# Shaping a minibinder against a putative pre-16S rRNA nuclease

The starting design is a 69-residue minibinder that lays two helices across a largely helical face of its target, a putative pre-16S rRNA nuclease.

Starting binder: SQEERDWARFVELHGQLVDLYRERRELMKDPESPANARRIAEVEREIRRVTRMIRRVEGRLKAALAARQ

Target: MSRILAIDYGKKRTGVAVTDVLQIIANGLTTVPTHQLLDFILKYVEKEPVERIIVGHPKQMNNQESENMRNIVPFVNQLRKKIPDIPVEFVDERFTSVLAHQAMLDGGLKKKDRQNKALVDEISATIILQSYLESKKYI

This is the structural model for those sequences.
């Protein structure tokens, strides 16, 4: 058992979260410019044991989601080629990601924190990863 | 309606979760402090609890959406 890494892929910025090695809790790691995301992940998995990468994936396409899908698929293909031993899994984020972002914007963050777009993206990735952990911990 | 109450609860729980993650982020600046270590463990338990509550409410909201289709 080792870390799970999650990304909330965005056109310009991507929020990144990671678990501890025991997969007890999700932690916000950083937000990176999306064009640097592949290099960031490759460097991270060299330093830290990562058993799985999850990618937030909206189920329904819209204008923004269609544009993201055009970019996400090639990115995931590159990632799988570069680190074939680490599975990459898409997770359904219809409610978790969209509504978590809405909740952060409408009531969960202070005005200053809402204006920090990198913080919003990082927390969103963390919430996606925590929801994934809770789905796997069902006994 | 119950659906309206569920949406309000969903928003409230996410606000709680954001606050918990913000507190954890501050505590993690000095995680070796015994007081911080104890509080981090408490906050992590609350994060897991709130996330489970969110998942239950989300399940009801998804079911309500499916029933309208």
């Amino acid at each position: 058992m080792s870390r799970i890494l999650a990304i909330d892929y965005g056109k310009k910025r991507t929020g990144v979260a990671v678990t501890d090695v025991l997969q007890i809790i999700a932690n916000g790691l950083t937000t990176v410019p999306t064009h640097q995301l592949l290099d960031f992940i490759l460097k991270y998995v060299e330093k830290e044991p990562v058993e799985r990468i999850i990618v937030g994936h909206p189920k329904q396409m819209n204008n923004q989601e269609s544009e993201n899908m055009r970019n996400i698929v090639p990115f995931v293909n590159q990632l799988r080629k570069k680190i074939p031993d680490i599975p990459v899994e898409f997770v359904d984020e219809r409610f978790t990601s969209v509504l978590a972002h809405q909740a952060m914007l409408d009531g969960g963050l202070k005005k200053k924190d809402r204006q920090n777009k990198a913080l919003v993206d990082e927390i969103s990735a963390t919430i996606i990863l925590q929801s994934y952990l809770e789905s796997k911990k069902y006994i | 309606s119950q659906e309206e109450r569920d949406w309000a609860r969903f928003v409230e729980l996410h606000g709680q979760l954001v606050d918990l993650y913000r507190e954890r982020r501050e505590l993690m600046k000095d995680p070796e402090s015994p007081a911080n270590a104890r509080r981090i463990a408490e906050v992590e338990r609350e994060i897991r609890r709130v996330t489970r509550m969110i998942r239950r409410v989300e399940g009801r909201l998804k079911a309500a959406l499916a029933a309208r289709q």

Along the binder's first helix, Trp7, Phe10, His14, Leu17 and Val18 cover a hydrophobic stretch that includes target Phe95, Leu99, Ala100, Met104 and Ile127. The second helix runs from target Ile25, across the polar Gln130, Ser131 and Glu134, to Phe95. All structures and binding changes here are computed, not measured.

## 1. Arg22Tyr

If built, would the Arg22Tyr variant be expected to outbind the starting design? Most likely, yes, and by a wide margin.

On the first helix, Arg22 only grazes target Leu109, Lys110 and Asp113, whereas tyrosine settles against target Ile123. This hydrophobic contact seems to outweigh losses elsewhere, including the hydrogen bond from binder Tyr21 to target Gln130. The substitution is carried forward.

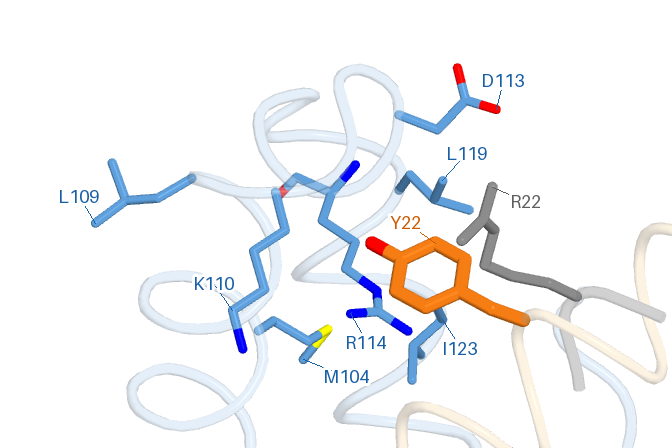
Arg22Tyr, with the old side chain gray, the new one orange, and target residues including Leu109, Asp113 and Ile123 blue. In every panel, a dashed line is a polar contact in that particular model; the discussion ignores those that don't recur across predictions.

## 2. Thr51Lys

Is Thr51Lys likely to hurt the interaction? Yes, it is predicted to bind far more weakly than the best design so far.

Thr51, on the second helix, nestles among target Gln130, Ser131 and Glu134. The lysine variant cannot be placed reliably, so its contacts are unknown. A long, charged side chain may simply not fit, and threonine stays.

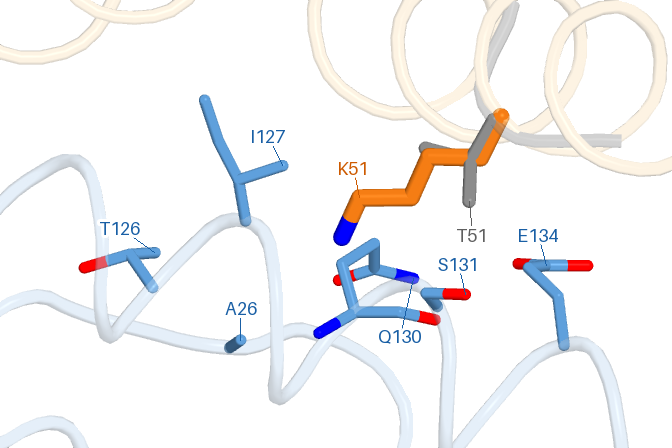
Thr51Lys laid onto the earlier design's pose, near target Gln130, Ser131 and Glu134.

## 3. Glu44Ile

Does the Glu44Ile variant retain less predicted affinity than the best design so far? No, it retains about the same.

Both side chains rest on target Ile25 from the second helix. Neither the greasier partner for Ile25 nor a new salt bridge from binder Arg48 to target Glu134 brings a net benefit, and Glu44 is kept.

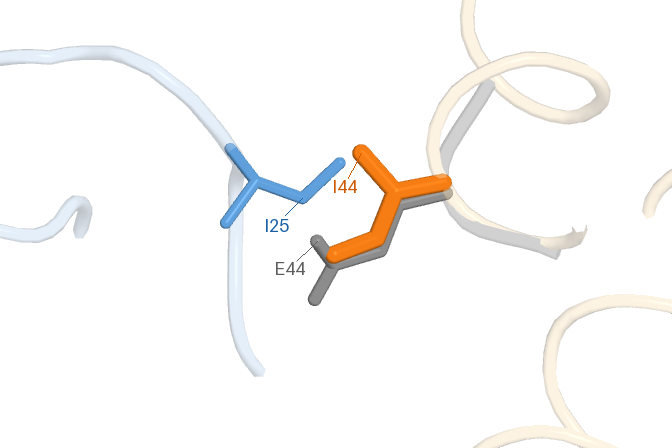
Glu44Ile beside target Ile25.

## 4. Asp19Met + Arg52Glu

How would Asp19Met + Arg52Glu change the interaction? The pair is predicted to weaken it greatly.

On the first helix, Asp19 has no lasting partner, while methionine reaches target Gly107 and Leu109. On the second, Arg52 lies against target Tyr138 and forms a salt bridge with Glu134; glutamate instead brings two negative charges together. Repulsion is a plausible cause, though this variant cannot separate the substitutions. Neither is kept.

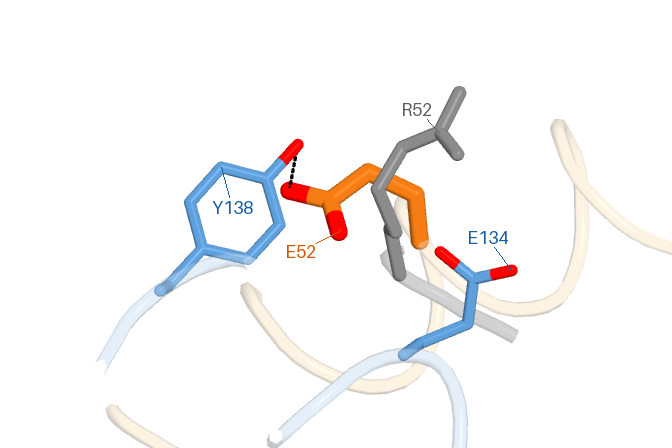
Arg52Glu with target Glu134 and Tyr138.

## 5. Lys62Glu

Is Lys62Glu neutral as far as predicted binding goes? Yes, it is about level with the best design so far.

Lys62, late in the second helix, touches target Phe95 and forms a salt bridge with Asp92. Glutamate keeps only the Phe95 contact, while binder Val18 regains a contact with target Leu109. The bridge appears dispensable, but with no gain, lysine remains.

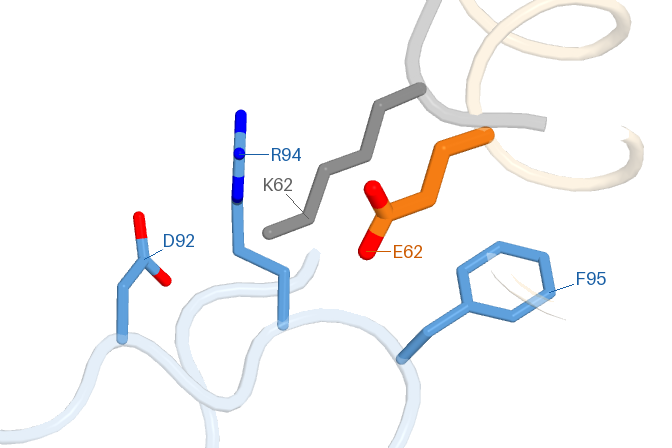
Lys62Glu with target Asp92, Arg94 and Phe95.

## 6. Arg48Phe

Would an Arg48Phe variant beat the best design so far? Probably not; their predicted binding is about even.

Arg48, on the second helix, leans on target Glu134 near the like-charged Lys137. Phenylalanine removes that pairing and meets target Ile25, but binder Arg52 loses its salt bridge. The effects may cancel, and the substitution is set aside.

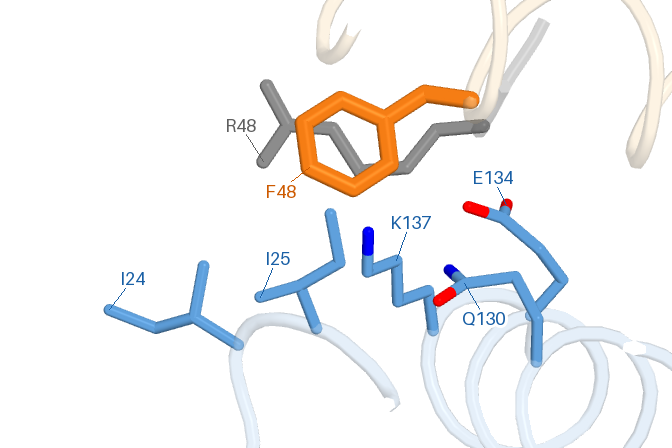
Arg48Phe among target Ile25, Glu134 and Lys137.

## 7. Arg24Gly

Should we expect Arg24Gly to harm the interaction? Yes, the predicted damage is severe.

Arg24, on the first helix, forms a hydrogen bond with target Asn27. Glycine has no side chain to offer and tends to loosen helices. Either could matter, but the variant yields no trustworthy bound structure to inspect. Arginine stays.

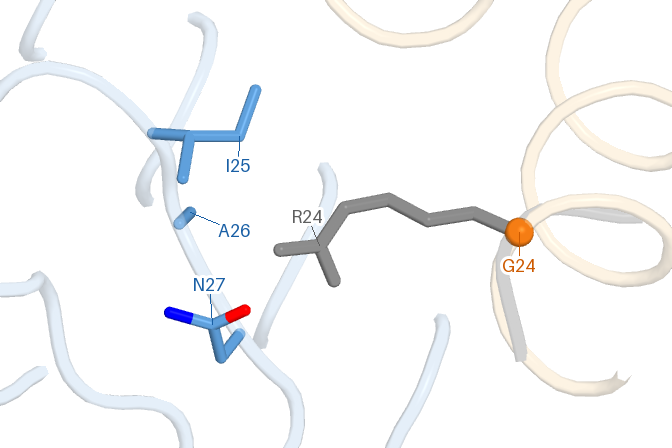
Arg24Gly laid onto the earlier design's pose, beside target Ile25, Ala26 and Asn27.

## 8. His14Leu

Does the His14Leu variant hold less computed affinity than the best design so far? Yes, it holds less.

His14, on the first helix, sits against target Leu99 and Ala100. Leucine trades Leu99 for Ala103, and binder Glu58 ends up near the like-charged target Glu93. Shape may count for more here than hydrophobicity alone, and histidine is retained.

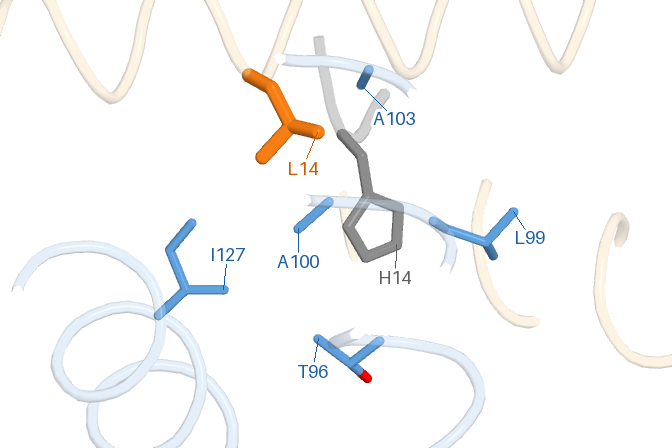
His14Leu facing target Leu99, Ala100 and Ala103.

## 9. Arg52Tyr

What would Arg52Tyr do to the interaction? It is predicted to weaken it.

Tyrosine preserves arginine's contact with target Tyr138 but gives up both the packing and the salt bridge with Glu134. Binder Trp7 also leaves target Phe95. An aromatic contact seems a poor replacement for a side chain that reaches both partners, and the variant is dropped.

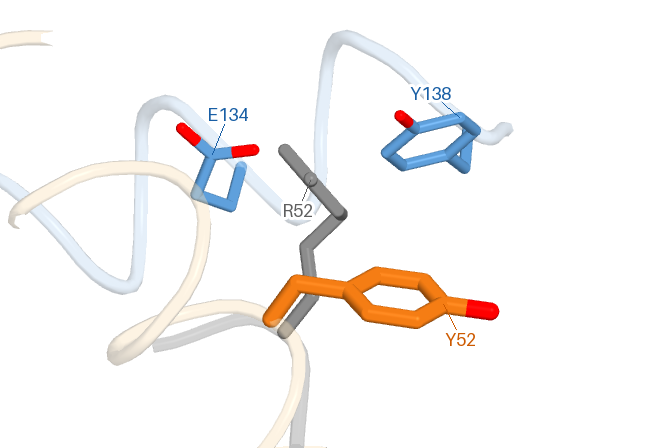
Arg52Tyr beside target Glu134 and Tyr138.

## 10. Arg52Phe

Is Arg52Phe a neutral change for modelled binding? No, it is detrimental.

Phenylalanine loses target Glu134 and merely brushes Tyr138. Since the Arg48Phe variant tolerates losing this salt bridge, arginine's value probably includes its reach and packing as well as its charge. Arg52 remains.

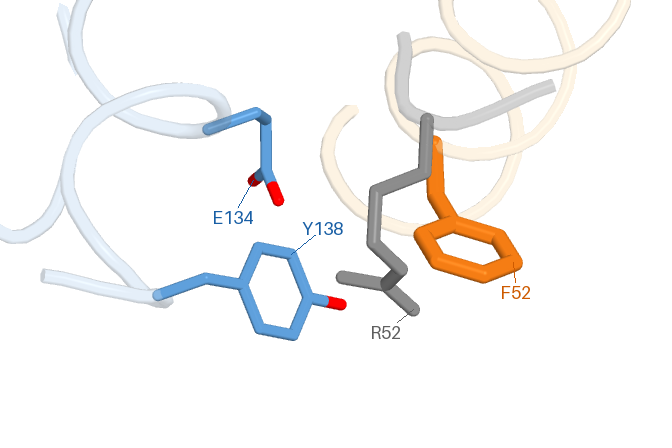
Arg52Phe near target Glu134 and Tyr138.

## 11. His14Val + Arg52His

If His14Val + Arg52His were built, would it outdo the best design so far? Probably not; its predicted binding falls short.

Val14 touches target Ala103 in place of Leu99 and Ala100, while His52 loses Glu134 and scarcely reaches Tyr138. The binder shifts: its Trp7 and Phe10 leave target Phe95, and Trp7 picks up Gln102, Ala103 and Asp106. Neither substitution can be blamed alone, and neither is kept.

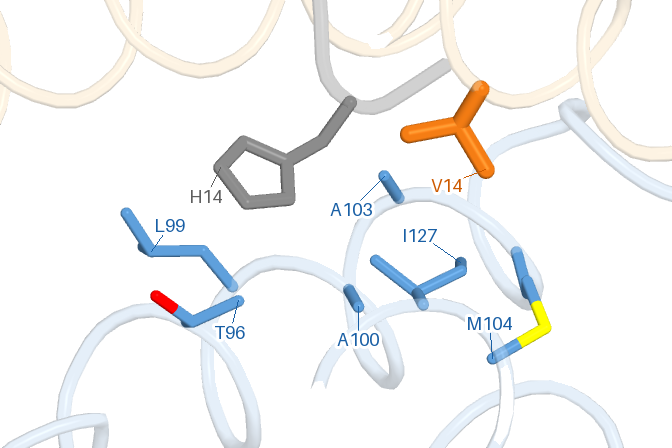
His14Val with target Leu99, Ala100 and Ala103.

## 12. Arg55Tyr

Is Arg55Tyr likely to damage the interaction? Yes, predicted binding drops sharply.

Arg55, on the second helix, hydrogen-bonds to target Ser131 and lies along Glu134 and Ser135. Tyrosine reaches target Tyr138 but abandons Ser131, as does binder Thr51, and the salt bridges of binder Arg52 and Lys62 disappear. The rigid ring seems to disrupt a polar network, and arginine is retained.

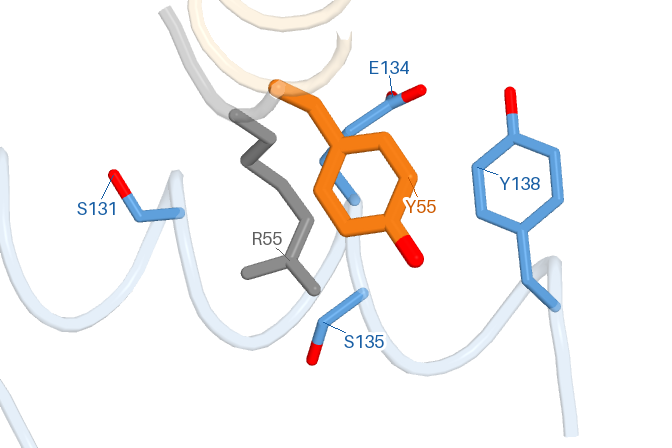
Arg55Tyr among target Ser131, Glu134, Ser135 and Tyr138.

## 13. Lys62Met

Does Lys62Met leave less predicted affinity than the best design so far has? Yes, it leaves less.

Methionine keeps the contact with target Phe95 and loses the bridge to Asp92. Glutamate does the same at no apparent cost, so these contacts do not explain the difference. Lysine stays.

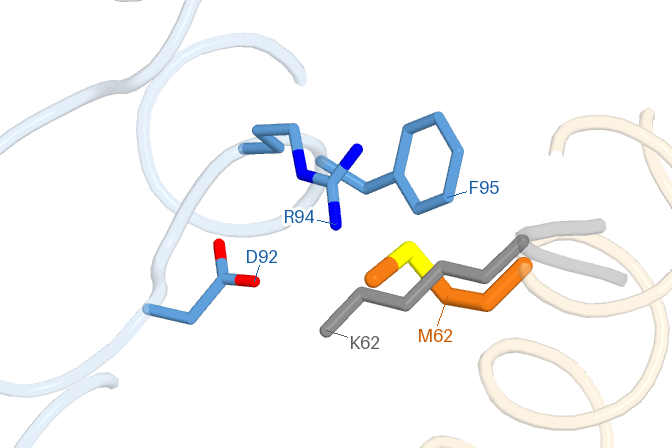
Lys62Met near target Asp92, Arg94 and Phe95.

## 14. Phe10Gly

How would Phe10Gly alter the interaction? It is predicted to strengthen it greatly.

Phe10, on the first helix, covers target Phe95 and Leu99, while glycine hardly reaches Leu99. Its neighbours gain, however: binder Trp7 adds target Val98, and binder Val11 meets Gln102 and Ala103. Removing the bulky ring may let this end of the helix seat more closely. Gly10 joins Tyr22 in the best design so far.

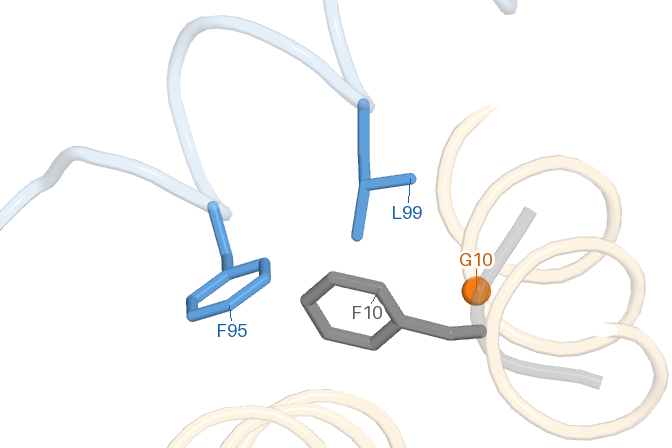
Phe10Gly beside target Phe95 and Leu99.

## 15. Tyr21Ile + Tyr22Leu

Is Tyr21Ile + Tyr22Leu neutral for computed binding? No, it is beneficial.

On the first helix, Ile21 preserves tyrosine's contacts with target Thr126 and Ile127. Tyr22, which in the Gly10 design hydrogen-bonds to target Asp113, gives way to a leucine against Leu109 and Ile123. Binder Arg24 also gains target Ile25. Aliphatic side chains may fit this mostly hydrophobic patch better, though neither substitution is tested alone. Both are carried forward.

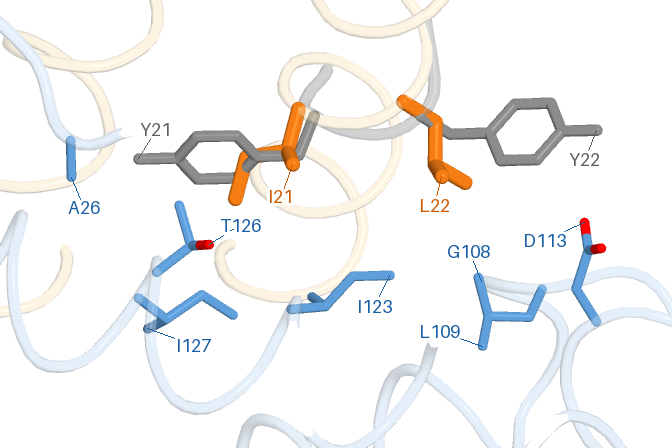
Tyr21Ile + Tyr22Leu with target Leu109, Asp113, Ile123, Thr126 and Ile127.

## 16. Val11Ile

Would a Val11Ile variant surpass the best design so far? Probably not; the two are predicted to bind about equally.

Isoleucine keeps valine's contacts with target Gln102 and Ala103 and adds Leu99. Binder Trp7 and His14 already touch that leucine, which may be why the extra carbon makes little difference. Valine remains.

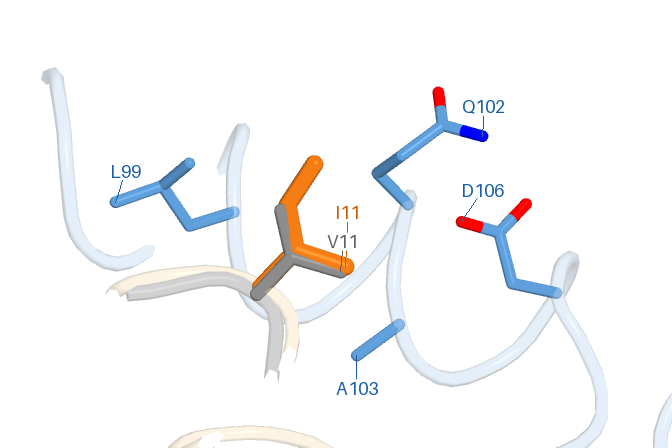
Val11Ile facing target Leu99, Gln102 and Ala103.

## 17. His14Trp + Arg55Gln

Is His14Trp + Arg55Gln expected to hurt the interaction? Yes, modelled binding is weaker.

Trp14 keeps histidine's current contacts with target Leu99, Ala100 and Ile127 and adds Thr96, but binder Val18 parts from target Met104. Gln55 hydrogen-bonds to target Ser131 and Ser135, yet lacks arginine's packing along them and Glu134. Added bulk at one site or lost packing at the other could be responsible. Neither substitution is kept.

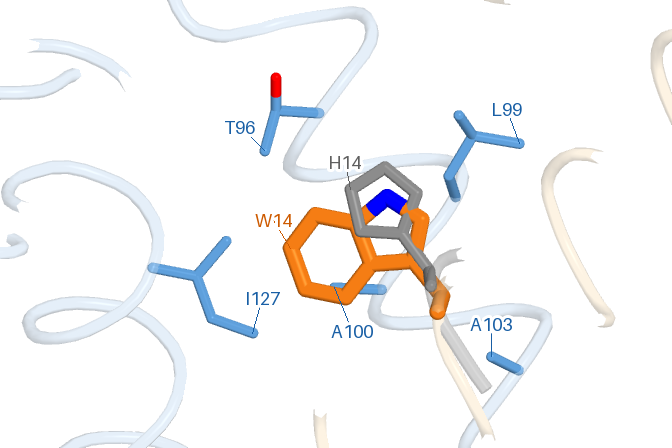
His14Trp among target Thr96, Leu99, Ala100 and Ile127.

## The best design overall

Variant 15 comes out on top. It differs from the start by Phe10Gly + Tyr21Ile + Arg22Leu and is predicted to bind far better, with a confidently modelled interface.

Final binder: SQEERDWARGVELHGQLVDLILERRELMKDPESPANARRIAEVEREIRRVTRMIRRVEGRLKAALAARQ

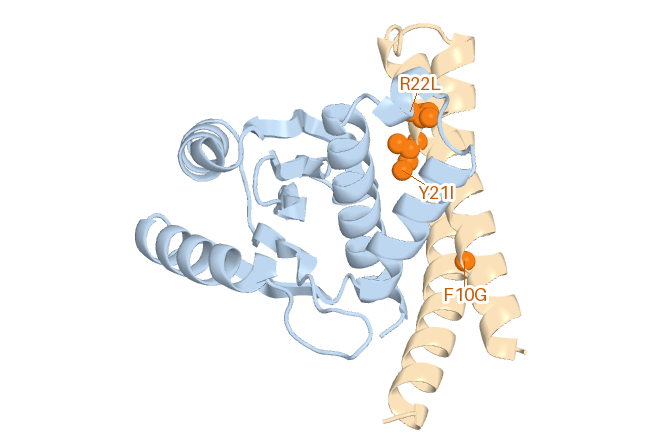
The final complex, with the target pale blue, the binder pale orange and the side chains that differ from the start as orange spheres.

## What this target wants from a binder

The predictions favor a closely fitting, mostly hydrophobic first helix. Binder Trp7 lies on target Met61, Phe95, Val98 and Leu99, while Val11, Leu17, Val18, Ile21 and Leu22 extend the contact across target Ala103, Met104, Leu109, Ile123 and Ile127. Glycine is much preferred to phenylalanine at binder position 10, and no variant replacing His14 does as well as its parent.

At the polar sites, the predictions favor binder Arg24 for its hydrogen bond to target Asn27, a compact Thr51, and long, positive Arg52 and Arg55 along target Ser131, Glu134, Ser135 and Tyr138. Binder Glu58, Leu61, Lys62 and Leu65 complete the interface around target Phe95. There is some freedom in the binder too: isoleucine at 11 or 44, phenylalanine at 48 and glutamate at 62 are each tolerated without benefit.

The predictions argue against lysine at binder position 51, glycine at 24, methionine at 62, aromatic rings at 52 or 55, and probably a negative charge facing target Glu134. They also favor judging a side chain by what it lets its neighbours do, since even one that touches the target may be in the way.